# Mutating a nanobody against a PadR family regulator

The target was a bacterial PadR family transcriptional regulator.

Target sequence: MQRLTRTTTRALLAFLDVPRSWRYGYDLMKVASLSSGTLYPLLARLTDEGWLESRWEESEFPGKPPRQLYRLTATGRPEARHALERAQASWLRPLRTTET

Starting nanobody, numbered sequentially rather than by an antibody scheme: EVQLVESGGGLVQAGDSLRLSCTASGRLNIFHAMAWFRQAPGKEREFVSVINEKLETTDYADSVRGRFSISADSAKNTVYLQMNSLKPEDTAVYYCAVLELIFGDDDDFYLKPDHWGQGTQVTVSS

In silico complex, binder last:
């Protein structure tokens, strides 16, 4: 994974808030404060990289569209944590100096 | 809305241990971390330790690494600072803080203290 962008960081933190839970895309948009045009390309990339898995929730009723759910994989959870841990060191830099 | 209440400070002798507690109430941002800072008389407030429960990470200032340990009890919304092998140099007012991740321009992210507790005095006599 490249250096973390704002979008990736916000999404990974949202997944790690409940790391084993399935999340709807619209819920992730809300929790991470991301637009659909920003979030869904990222979800596709993370799925392709094996960090996320997705599934469709079947509708009980004909005519209602299914909803797509996403979850960190067993591989993705430690990779997401590792990426954020590396980034966190730089986030702490202002606190370790007397200047902010 | 966020309130932090520290406790556990006191007067101890060099070499003793002390455990500080910080209980948070109110609504915390999913991008937060919890930290301890301290301020000795005549000095600026300095970073001591940080915990991010969601990332399962901790970090420490070099001056306390190996002697202090930060932990959390999410069920009680409480963060602890276990201070072992205390030295007179550790004498300070200790503050609990909530840090918020700030998403700066050009992916220049940093943690910033957002809310502070009232502080608890720790005095280590020689």
């Amino acid at each position: 994974m490249q250096r973390l962008t704002r979008t990736t960081t916000r999404a990974l933190l949202a997944f790690l808030d409940v790391p084993r839970s399935w999340r709807y895309g619209y819920d992730l948009m809300k929790v991470a404060s991301l637009s659909s045009g920003t979030l869904y390309p990222l979800l596709a990339r993370l799925t392709d990289e094996g960090w996320l898995e997705s599934r469709w929730e079947e509708s009980e009723f004909p005519g209602k569209p299914p909803r797509q759910l996403y979850r960190l994989t067993a591989t993705g959870r430690p990779e997401a944590r590792h990426a954020l841990e590396r980034a966190q060191a730089s986030w702490l830099r202002p606190l370790r100096t007397t200047e902010t | 809305e966020v309130q932090l209440v520290e406790s556990g400070g006191g007067l101890v002798q060099a070499g003793d241990s002390l455990r500080l507690s910080c209980t948070a109430s109110g609504r915390l941002n999913i991008f937060h971390a919890m930290a301890w800072f301290r301020q000795a008389p005549g000095k600026e407030r300095e970073f001591v330790s940080v915990i991010n429960e969601k990332l399962e990470t901790t970090d420490y200032a070099d001056s306390v690494r190996g002697r202090f340990s930060i932990s959390a009890d999410s069920a009680k919304n409480t963060v602890y600072l276990q201070m072992n092998s205390l030295k007179p140099e550790d004498t300070a007012v200790y503050y609990c803080a909530v840090l918020e991740l700030i998403f700066g321009d050009d992916d220049d992210f940093y943690l910033k203290p957002d809310h502070w507790g009232q502080g608890t005095q720790v005095t280590v006599s020689s």

All structures and rankings here came from computed predictions, not from measurements of binding.

## Design 1: Ile30 to Thr, Asp106 to Trp, Leu111 to His

The nanobody received threonine in place of Ile30, tryptophan in place of Asp106 and histidine in place of Leu111. In CDR1, Ile30 had rested against target Ala14, Asp17 and Val31. In CDR3, Asp106 had grazed target Arg3, while Leu111 had contacted target Trp91 and Leu92, sharing a backbone hydrogen bond with Trp91.

This design ranked far worse than the start and gave no reliable pose. Making two hydrophobic contact residues polar may have hurt, but the mutations were not separated.

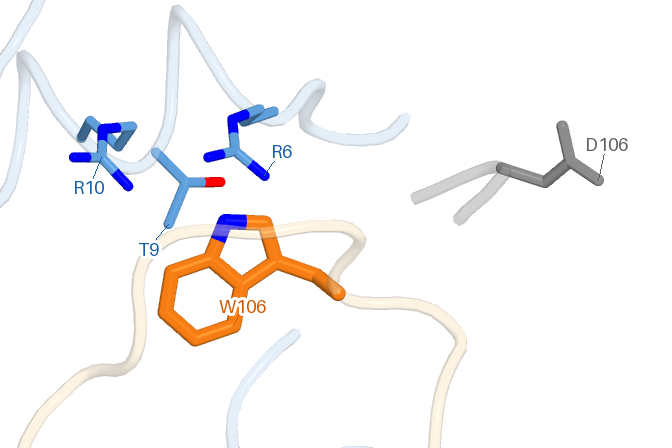
Tryptophan (orange) in place of Asp106 (gray), overlaid on the earlier pose, with target Arg6, Thr9 and Arg10 in blue. The close-ups each come from a single predicted structure, whose polar contacts are dashed; the discussion ignores those that don't recur across predictions.

## Design 2: Tyr110 to Phe

Phenylalanine in place of Tyr110 removed the hydroxyl from a CDR3 ring that lay against target Pro94.

Predicted binding was essentially unchanged, and tyrosine stayed. The new ring still met Pro94, suggesting that the hydroxyl mattered little. Elsewhere, framework Asp62 gained a salt bridge to target Arg96.

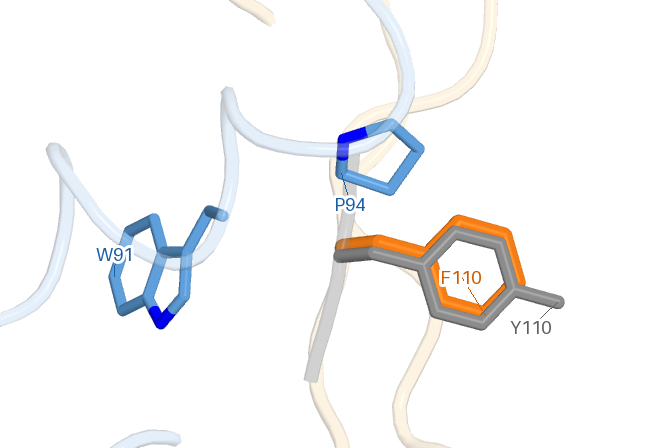
Phenylalanine in place of Tyr110, with target Trp91 and Pro94.

## Design 3: Phe31 to Thr

This design carried threonine in place of Phe31, a CDR1 residue that had touched target Arg10 and Leu13.

It ranked worse, and its placement on the target was uncertain. A small polar side chain probably could not cover the leucine and the arginine's hydrocarbon stem as the ring had.

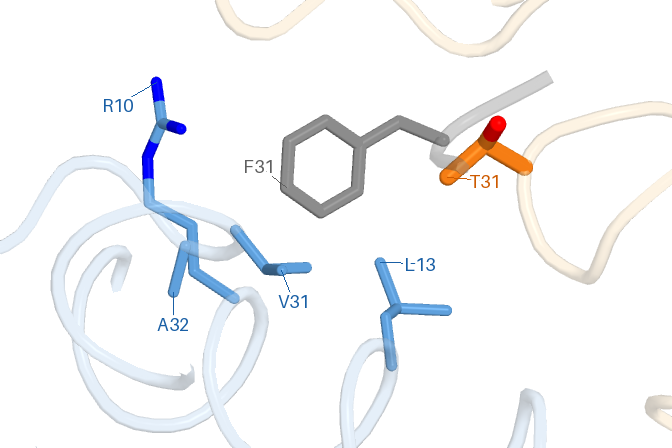
Threonine in place of Phe31, with target Arg10, Leu13, Val31 and Ala32.

## Design 4: Leu99 to Arg

Arginine in place of Leu99 changed a CDR3 position that had only brushed target Leu95.

Predicted binding was sharply reduced, with no dependable pose. So light a contact hardly explained the loss, although a long, charged side chain may have been difficult to accommodate beside a hydrophobic patch.

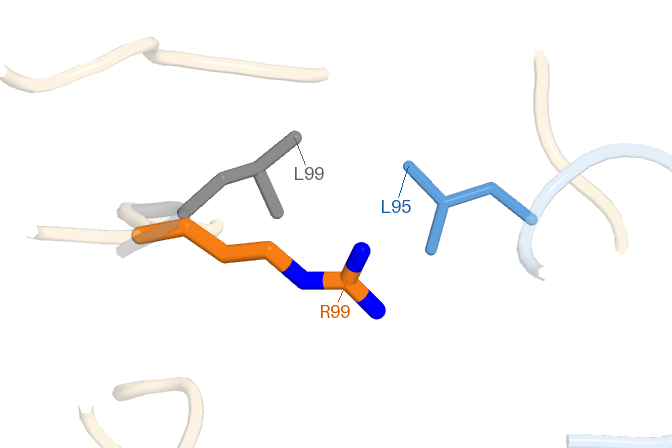
Arginine in place of Leu99, overlaid on the earlier pose, with target Leu95.

## Design 5: Asp107 to Pro

Next came proline in place of Asp107 in CDR3. The aspartate had touched target Thr5 and hydrogen-bonded to the backbone of target Arg6, while its own backbone bonded to target Arg3.

The design ranked far worse and could not be placed reliably. Proline lacks both a carboxylate and a backbone NH, so it may have removed hydrogen bonds while also constraining the loop.

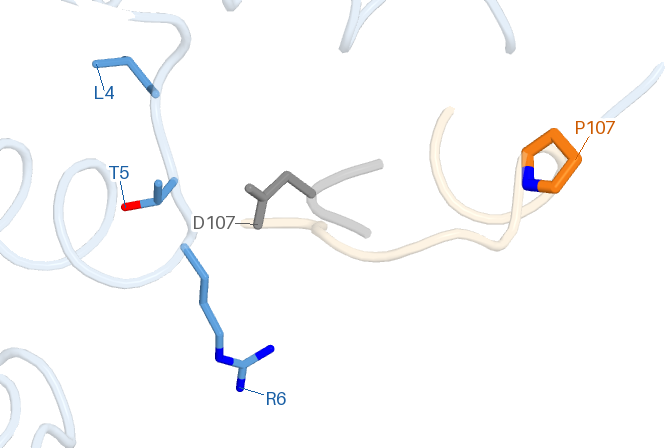
Proline in place of Asp107, overlaid on the earlier pose, with target Leu4, Thr5 and Arg6.

## Design 6: Leu101 to Tyr, Asp106 to Glu, Asp107 to Phe

CDR3 took tyrosine in place of Leu101, glutamate in place of Asp106 and phenylalanine in place of Asp107. Leu101 had leaned on target Trp91, Asp106 had skimmed target Arg3, and Asp107 had engaged target Arg3, Thr5 and Arg6.

Predicted binding was greatly reduced, leaving no trustworthy pose. Losing the acid at 107 was a plausible cause, as was crowding by the new rings.

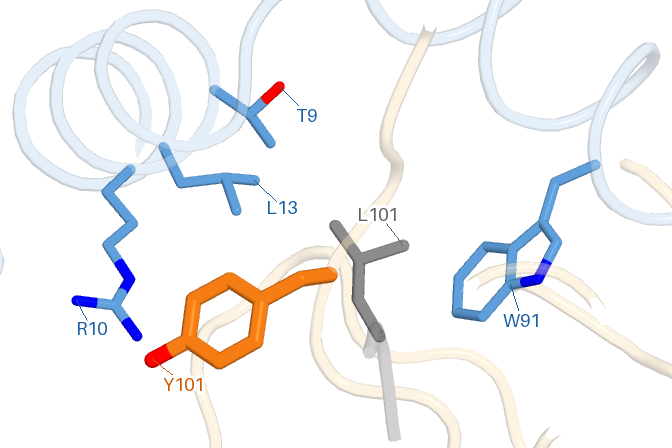
Tyrosine in place of Leu101, with target Thr9, Arg10, Leu13 and Trp91.

## Design 7: Leu111 to Ile

Isoleucine in place of Leu111 reshaped the CDR3 side chain lying against target Trp91 and Leu92.

The result ranked worse, with an uncertain pose. Isoleucine branches closer to the main chain, which might have disturbed the packing or the backbone hydrogen bond with Trp91.

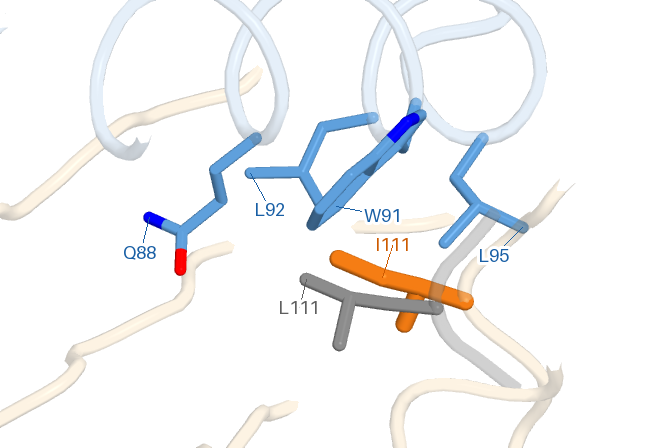
Isoleucine in place of Leu111, with target Gln88, Trp91, Leu92 and Leu95.

## Design 8: Phe109 to Met

Methionine in place of Phe109 replaced a CDR3 ring that had contacted target Thr5, Arg6, Thr9 and Trp91.

Predicted binding was improved, and this replaced the start as the working design. Met109 kept Arg6, Thr9 and Trp91 but not Thr5, and binder Phe103 lost its backbone hydrogen bond to Arg6. The contacts did not explain the gain, though a flexible chain may have fitted more comfortably than a rigid ring.

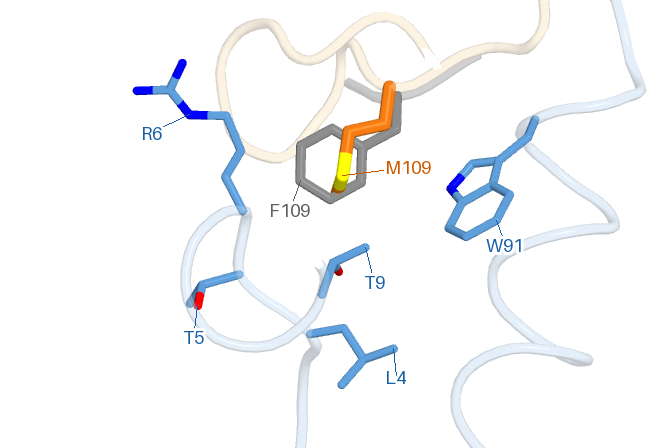
Methionine in place of Phe109, with target Thr5, Arg6, Thr9 and Trp91.

## Design 9: Asp105 to Phe

This design had phenylalanine in place of Asp105, a CDR3 residue with no persistent target contact.

It ranked far worse than the working design and yielded no reliable pose. Direct contacts offered no explanation. Perhaps the aspartate supported the loop's shape or suited a position exposed to water.

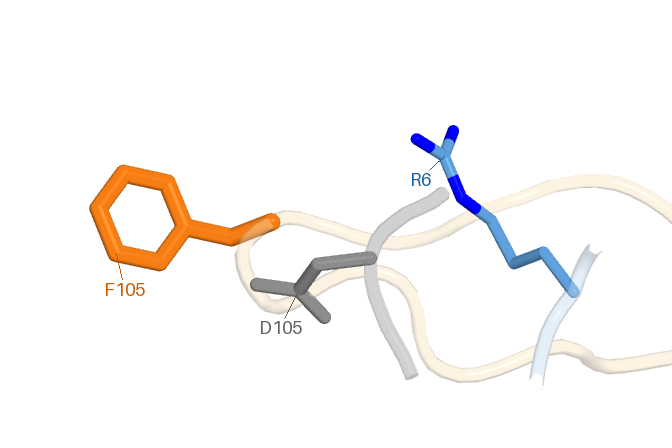
Phenylalanine in place of Asp105, overlaid on the earlier pose, with target Arg6.

## Design 10: Val50 to Thr, Thr57 to Ser, Leu111 to Tyr

Threonine in place of Val50 and serine in place of Thr57, both in CDR2, accompanied tyrosine in place of Leu111. On the target, Val50 had touched Leu92, Thr57 had touched Glu85 and hydrogen-bonded to Gln88, and Leu111 had met Trp91 and Leu92.

Predicted binding was greatly improved, and all three mutations joined Met109 in the working design. Thr50 and Ser57 kept their predecessors' contacts. Tyr111 preserved leucine's, including the backbone bond, and added packing and a hydrogen bond with Gln88. Binder Phe31, Lys54 and Leu99 also gained contacts with target Ala32, Leu16 and Leu95, respectively. Tyrosine's longer reach and polar tip offered a plausible explanation, but this design did not isolate it.

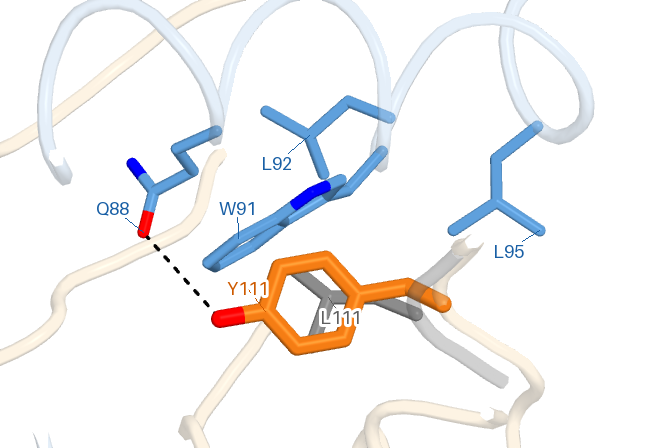
Tyrosine in place of Leu111, with target Gln88, Trp91, Leu92 and Leu95.

## Design 11: Leu101 to Ala

Alanine in place of Leu101 shortened a CDR3 side chain that had rested on target Trp91.

The design ranked far worse. Ala101 made no lasting target contact, and binder Phe31, Phe47 and Asp107 lost interactions with target Ala32, Leu92 and Arg6, respectively. Leucine's bulk probably both covered the tryptophan and helped seat the surrounding interface.

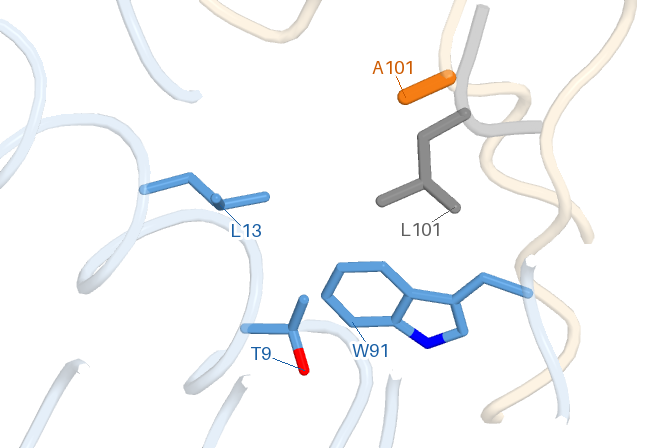
Alanine in place of Leu101, with target Thr9, Leu13 and Trp91.

## Design 12: Glu56 to Gln, Tyr110 to Trp, Tyr111 to Ile

The mutations were glutamine in place of Glu56, tryptophan in place of Tyr110 and isoleucine in place of Tyr111. Glu56 in CDR2 had formed a salt bridge with target Arg81. Tyr110 had covered target Pro94, and Tyr111 target Gln88, Trp91 and Leu92.

Predicted binding was reduced. Gln56 touched Arg81 without the charge pairing, Trp110 left Pro94 and only grazed Trp91, and Ile111 exchanged Gln88 for target Leu95. CDR1 lost contacts too. These losses apparently outweighed new bonds from binder Asn52 and Asp62 to target Gln88 and Arg96.

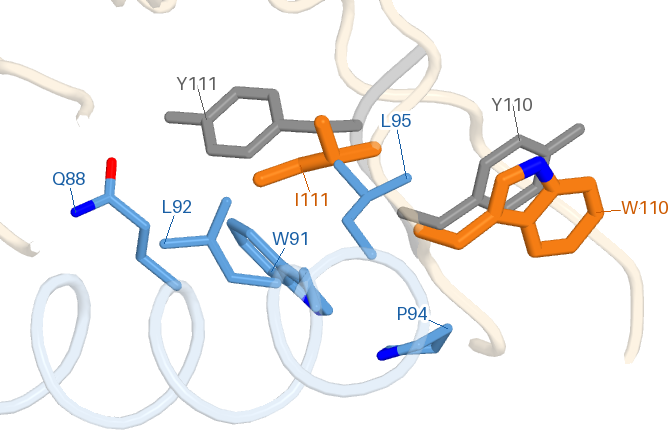
Isoleucine in place of Tyr111 and tryptophan in place of Tyr110, with target Gln88, Trp91, Leu92, Pro94 and Leu95.

## Design 13: Asn52 to Leu, Lys54 to Arg, Leu101 to Phe

This design combined leucine in place of Asn52, arginine in place of Lys54 and phenylalanine in place of Leu101. In CDR2, Asn52 had brushed target Gln88, while Lys54 had lain against target Leu16 and Asp17, its backbone bonding to target Arg81. Leu101 had contacted target Trp91.

It ranked worse, even though Leu52 packed against Gln88, Arg54 added a salt bridge to Asp17, and Phe101 also reached target Thr9 and Leu13. Binder Phe47, Ser57 and Asp107 lost interactions with target Leu92, Glu85 and Arg6, so the extra bulk may have shifted the fit elsewhere.

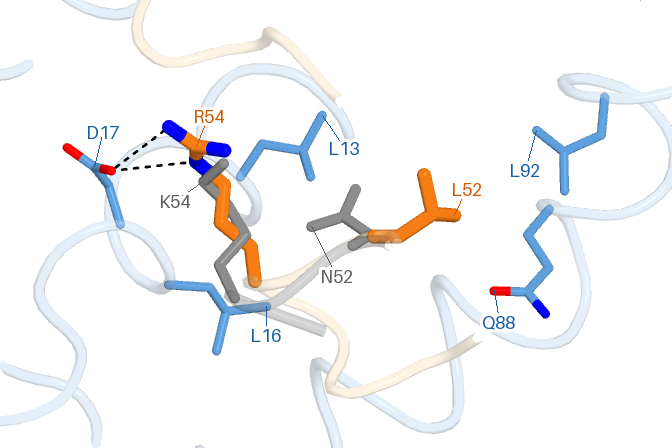
Arginine in place of Lys54 and leucine in place of Asn52, with target Leu13, Leu16, Asp17, Gln88 and Leu92.

## Design 14: Ile30 to Ala, Lys54 to Val, Tyr111 to Leu

Alanine in place of Ile30 and valine in place of Lys54 came with leucine in place of Tyr111. On the target, Ile30 had touched Leu13, Ala14, Asp17 and Val31; Lys54 had met Leu16, Asp17 and Arg81; and Tyr111 had spanned Gln88, Trp91 and Leu92.

Predicted binding was reduced. Ala30 gained a backbone hydrogen bond to Asp17 but lost Ala14 and Val31, Val54 lost Asp17, and Leu111 lost Gln88. Each smaller side chain covered less of the target, and any of them could have contributed.

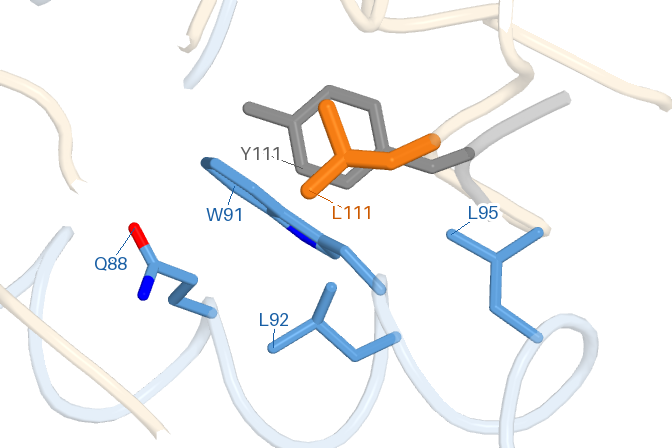
Leucine in place of Tyr111, with target Gln88, Trp91, Leu92 and Leu95.

## Design 15: Asp107 to Glu

Glutamate in place of Asp107 lengthened the CDR3 acid that, in the working design, formed a salt bridge with target Arg6.

This left predicted binding about unchanged, so aspartate stayed. Glu107 touched target Thr5 and Arg6 and hydrogen-bonded to the Arg6 backbone. Either acid seemed able to find a polar partner here.

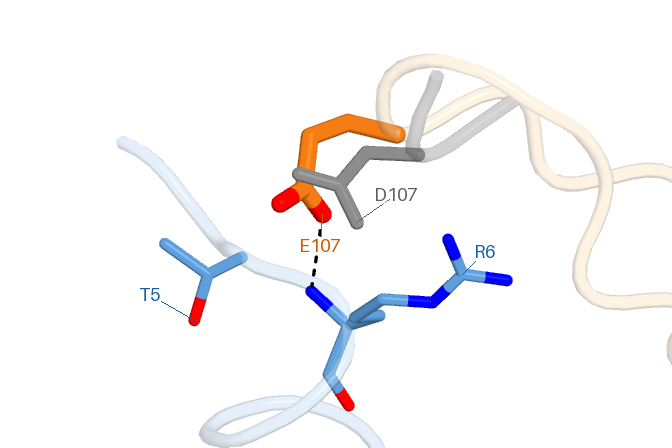
Glutamate in place of Asp107, with target Thr5 and Arg6.

## Design 16: Ser57 to Ile

Isoleucine in place of Ser57 altered a CDR2 residue that had touched target Glu85 and hydrogen-bonded to target Gln88.

The design ranked about the same and was not kept. Ile57 lost the hydrogen bond but packed against target Leu84, Glu85 and Gln88. Nearby, binder Leu55 gained contacts while Lys54 and Glu56 lost some, and the changes probably cancelled out.

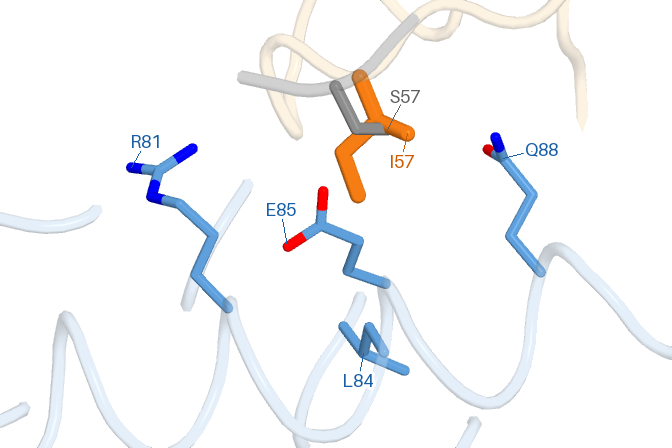
Isoleucine in place of Ser57, with target Arg81, Leu84, Glu85 and Gln88.

## Design 17: Phe103 to Val, Tyr110 to Asn, Tyr111 to Ile

CDR3 received valine in place of Phe103, asparagine in place of Tyr110 and isoleucine in place of Tyr111. Phe103 had lain across target Arg6, Thr9 and Arg10, while the tyrosines had covered target Gln88, Trp91, Leu92 and Pro94.

Predicted binding was greatly reduced, and no convincing pose emerged. Removing three aromatic rings probably stripped away too much packing, though their individual shares were unknown.

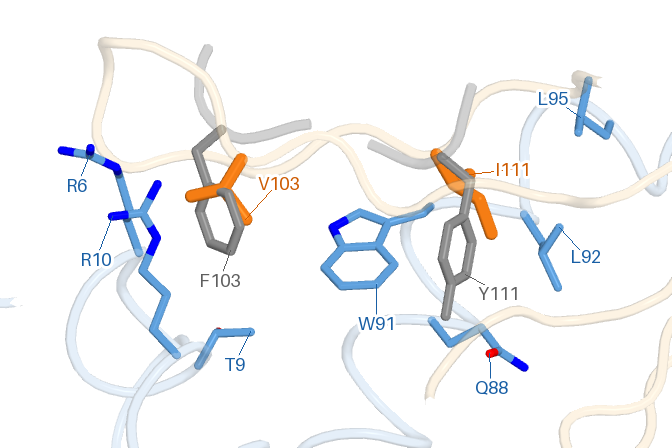
Isoleucine in place of Tyr111 and valine in place of Phe103, with target Arg6, Thr9, Arg10, Gln88, Trp91 and Leu92.

## Design 18: Ile30 to Leu, Asn52 to Tyr, Met109 to Asp

Here the nanobody had leucine in place of Ile30, tyrosine in place of Asn52 and aspartate in place of Met109. On the target, Ile30 had contacted Leu13, Ala14, Asp17 and Val31, Asn52 had skimmed Gln88, and Met109 had touched Arg6 and Thr9.

It ranked far worse. Leu30 kept only Leu13 and Ala14, Tyr52 met Leu13, and Asp109 sat against target Trp91. Binder Glu56 also lost its salt bridge to target Arg81. Placing a charge against tryptophan may have been costly, or the bulky tyrosine may have displaced CDR2.

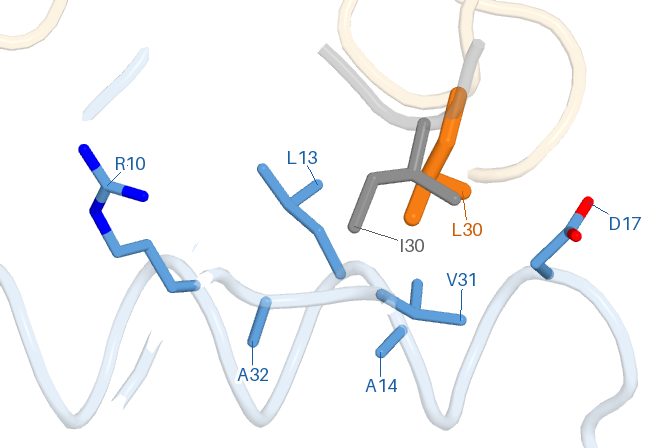
Leucine in place of Ile30, with target Leu13, Ala14, Asp17 and Val31.

## Design 19: Lys54 to Ile

Isoleucine in place of Lys54 removed a CDR2 charge. The lysine had rested on target Leu16 and Asp17, with a backbone hydrogen bond to target Arg81.

Predicted binding was improved, and the mutation was kept. Ile54 retained both packing contacts without the backbone bond, and framework Asp62 gained a salt bridge to target Arg96. That bridge had also appeared in designs that ranked no better, so it was unlikely to be the whole reason. Lysine no longer formed its original salt bridge with Asp17 in the working design, and a hydrophobic side chain may have suited Leu16 better.

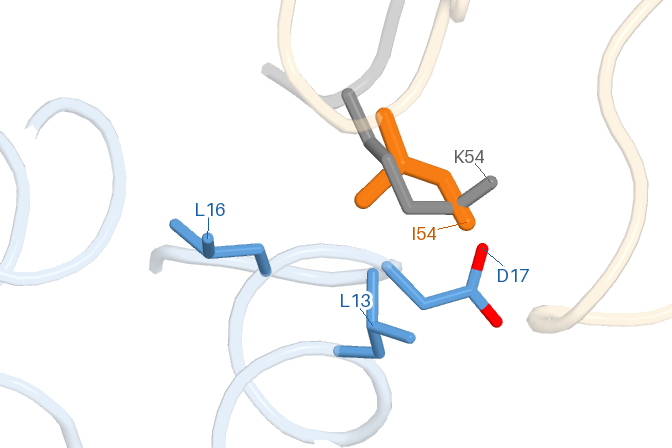
Isoleucine in place of Lys54, with target Leu13, Leu16 and Asp17.

## The resulting nanobody

Design 19 was the best overall and ranked far better than the start. It carried Thr50, Ile54, Ser57, Met109 and Tyr111, and its interface was predicted with confidence.

Final sequence: EVQLVESGGGLVQAGDSLRLSCTASGRLNIFHAMAWFRQAPGKEREFVSTINEILESTDYADSVRGRFSISADSAKNTVYLQMNSLKPEDTAVYYCAVLELIFGDDDDMYYKPDHWGQGTQVTVSS

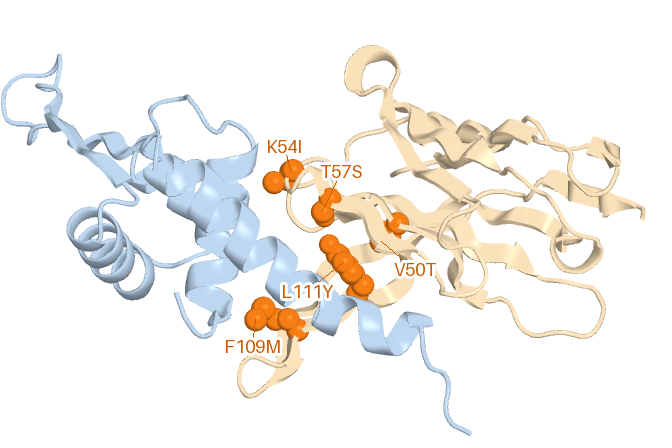
The final complex, with the target pale blue, the nanobody pale orange and side chains that differ from the start as orange spheres.

## What this target wants from a binder

The predictions favored hydrophobic cover over target Trp91, Leu92, Pro94 and Leu95. The binder supplied it through Leu101, a tyrosine or phenylalanine at 110, and Tyr111, adopted together with Thr50 and Ser57. Framework Phe37 and Phe47 joined Leu99 and Pro113 around target Leu95.

Along the target helix from Arg6 to Asp17, the favored binder had substantial nonpolar side chains: Ile30, Phe31, Ile54, Phe103 and flexible Met109. Single mutations supported the choices at 31, 54 and 109. Binder acids complemented the target's arginines, with Glu56 at Arg81, Asp59 and Asp62 at Arg96, and either aspartate or glutamate at 107 beside Arg6.

The predictions argued against shrinking binder Phe31 or Leu101, and against arginine at 99, phenylalanine at 105, proline at 107 or isoleucine at 111. Extra local contacts did not reliably improve predicted binding when others were lost elsewhere, and residues that hardly touched the target were not necessarily free to change.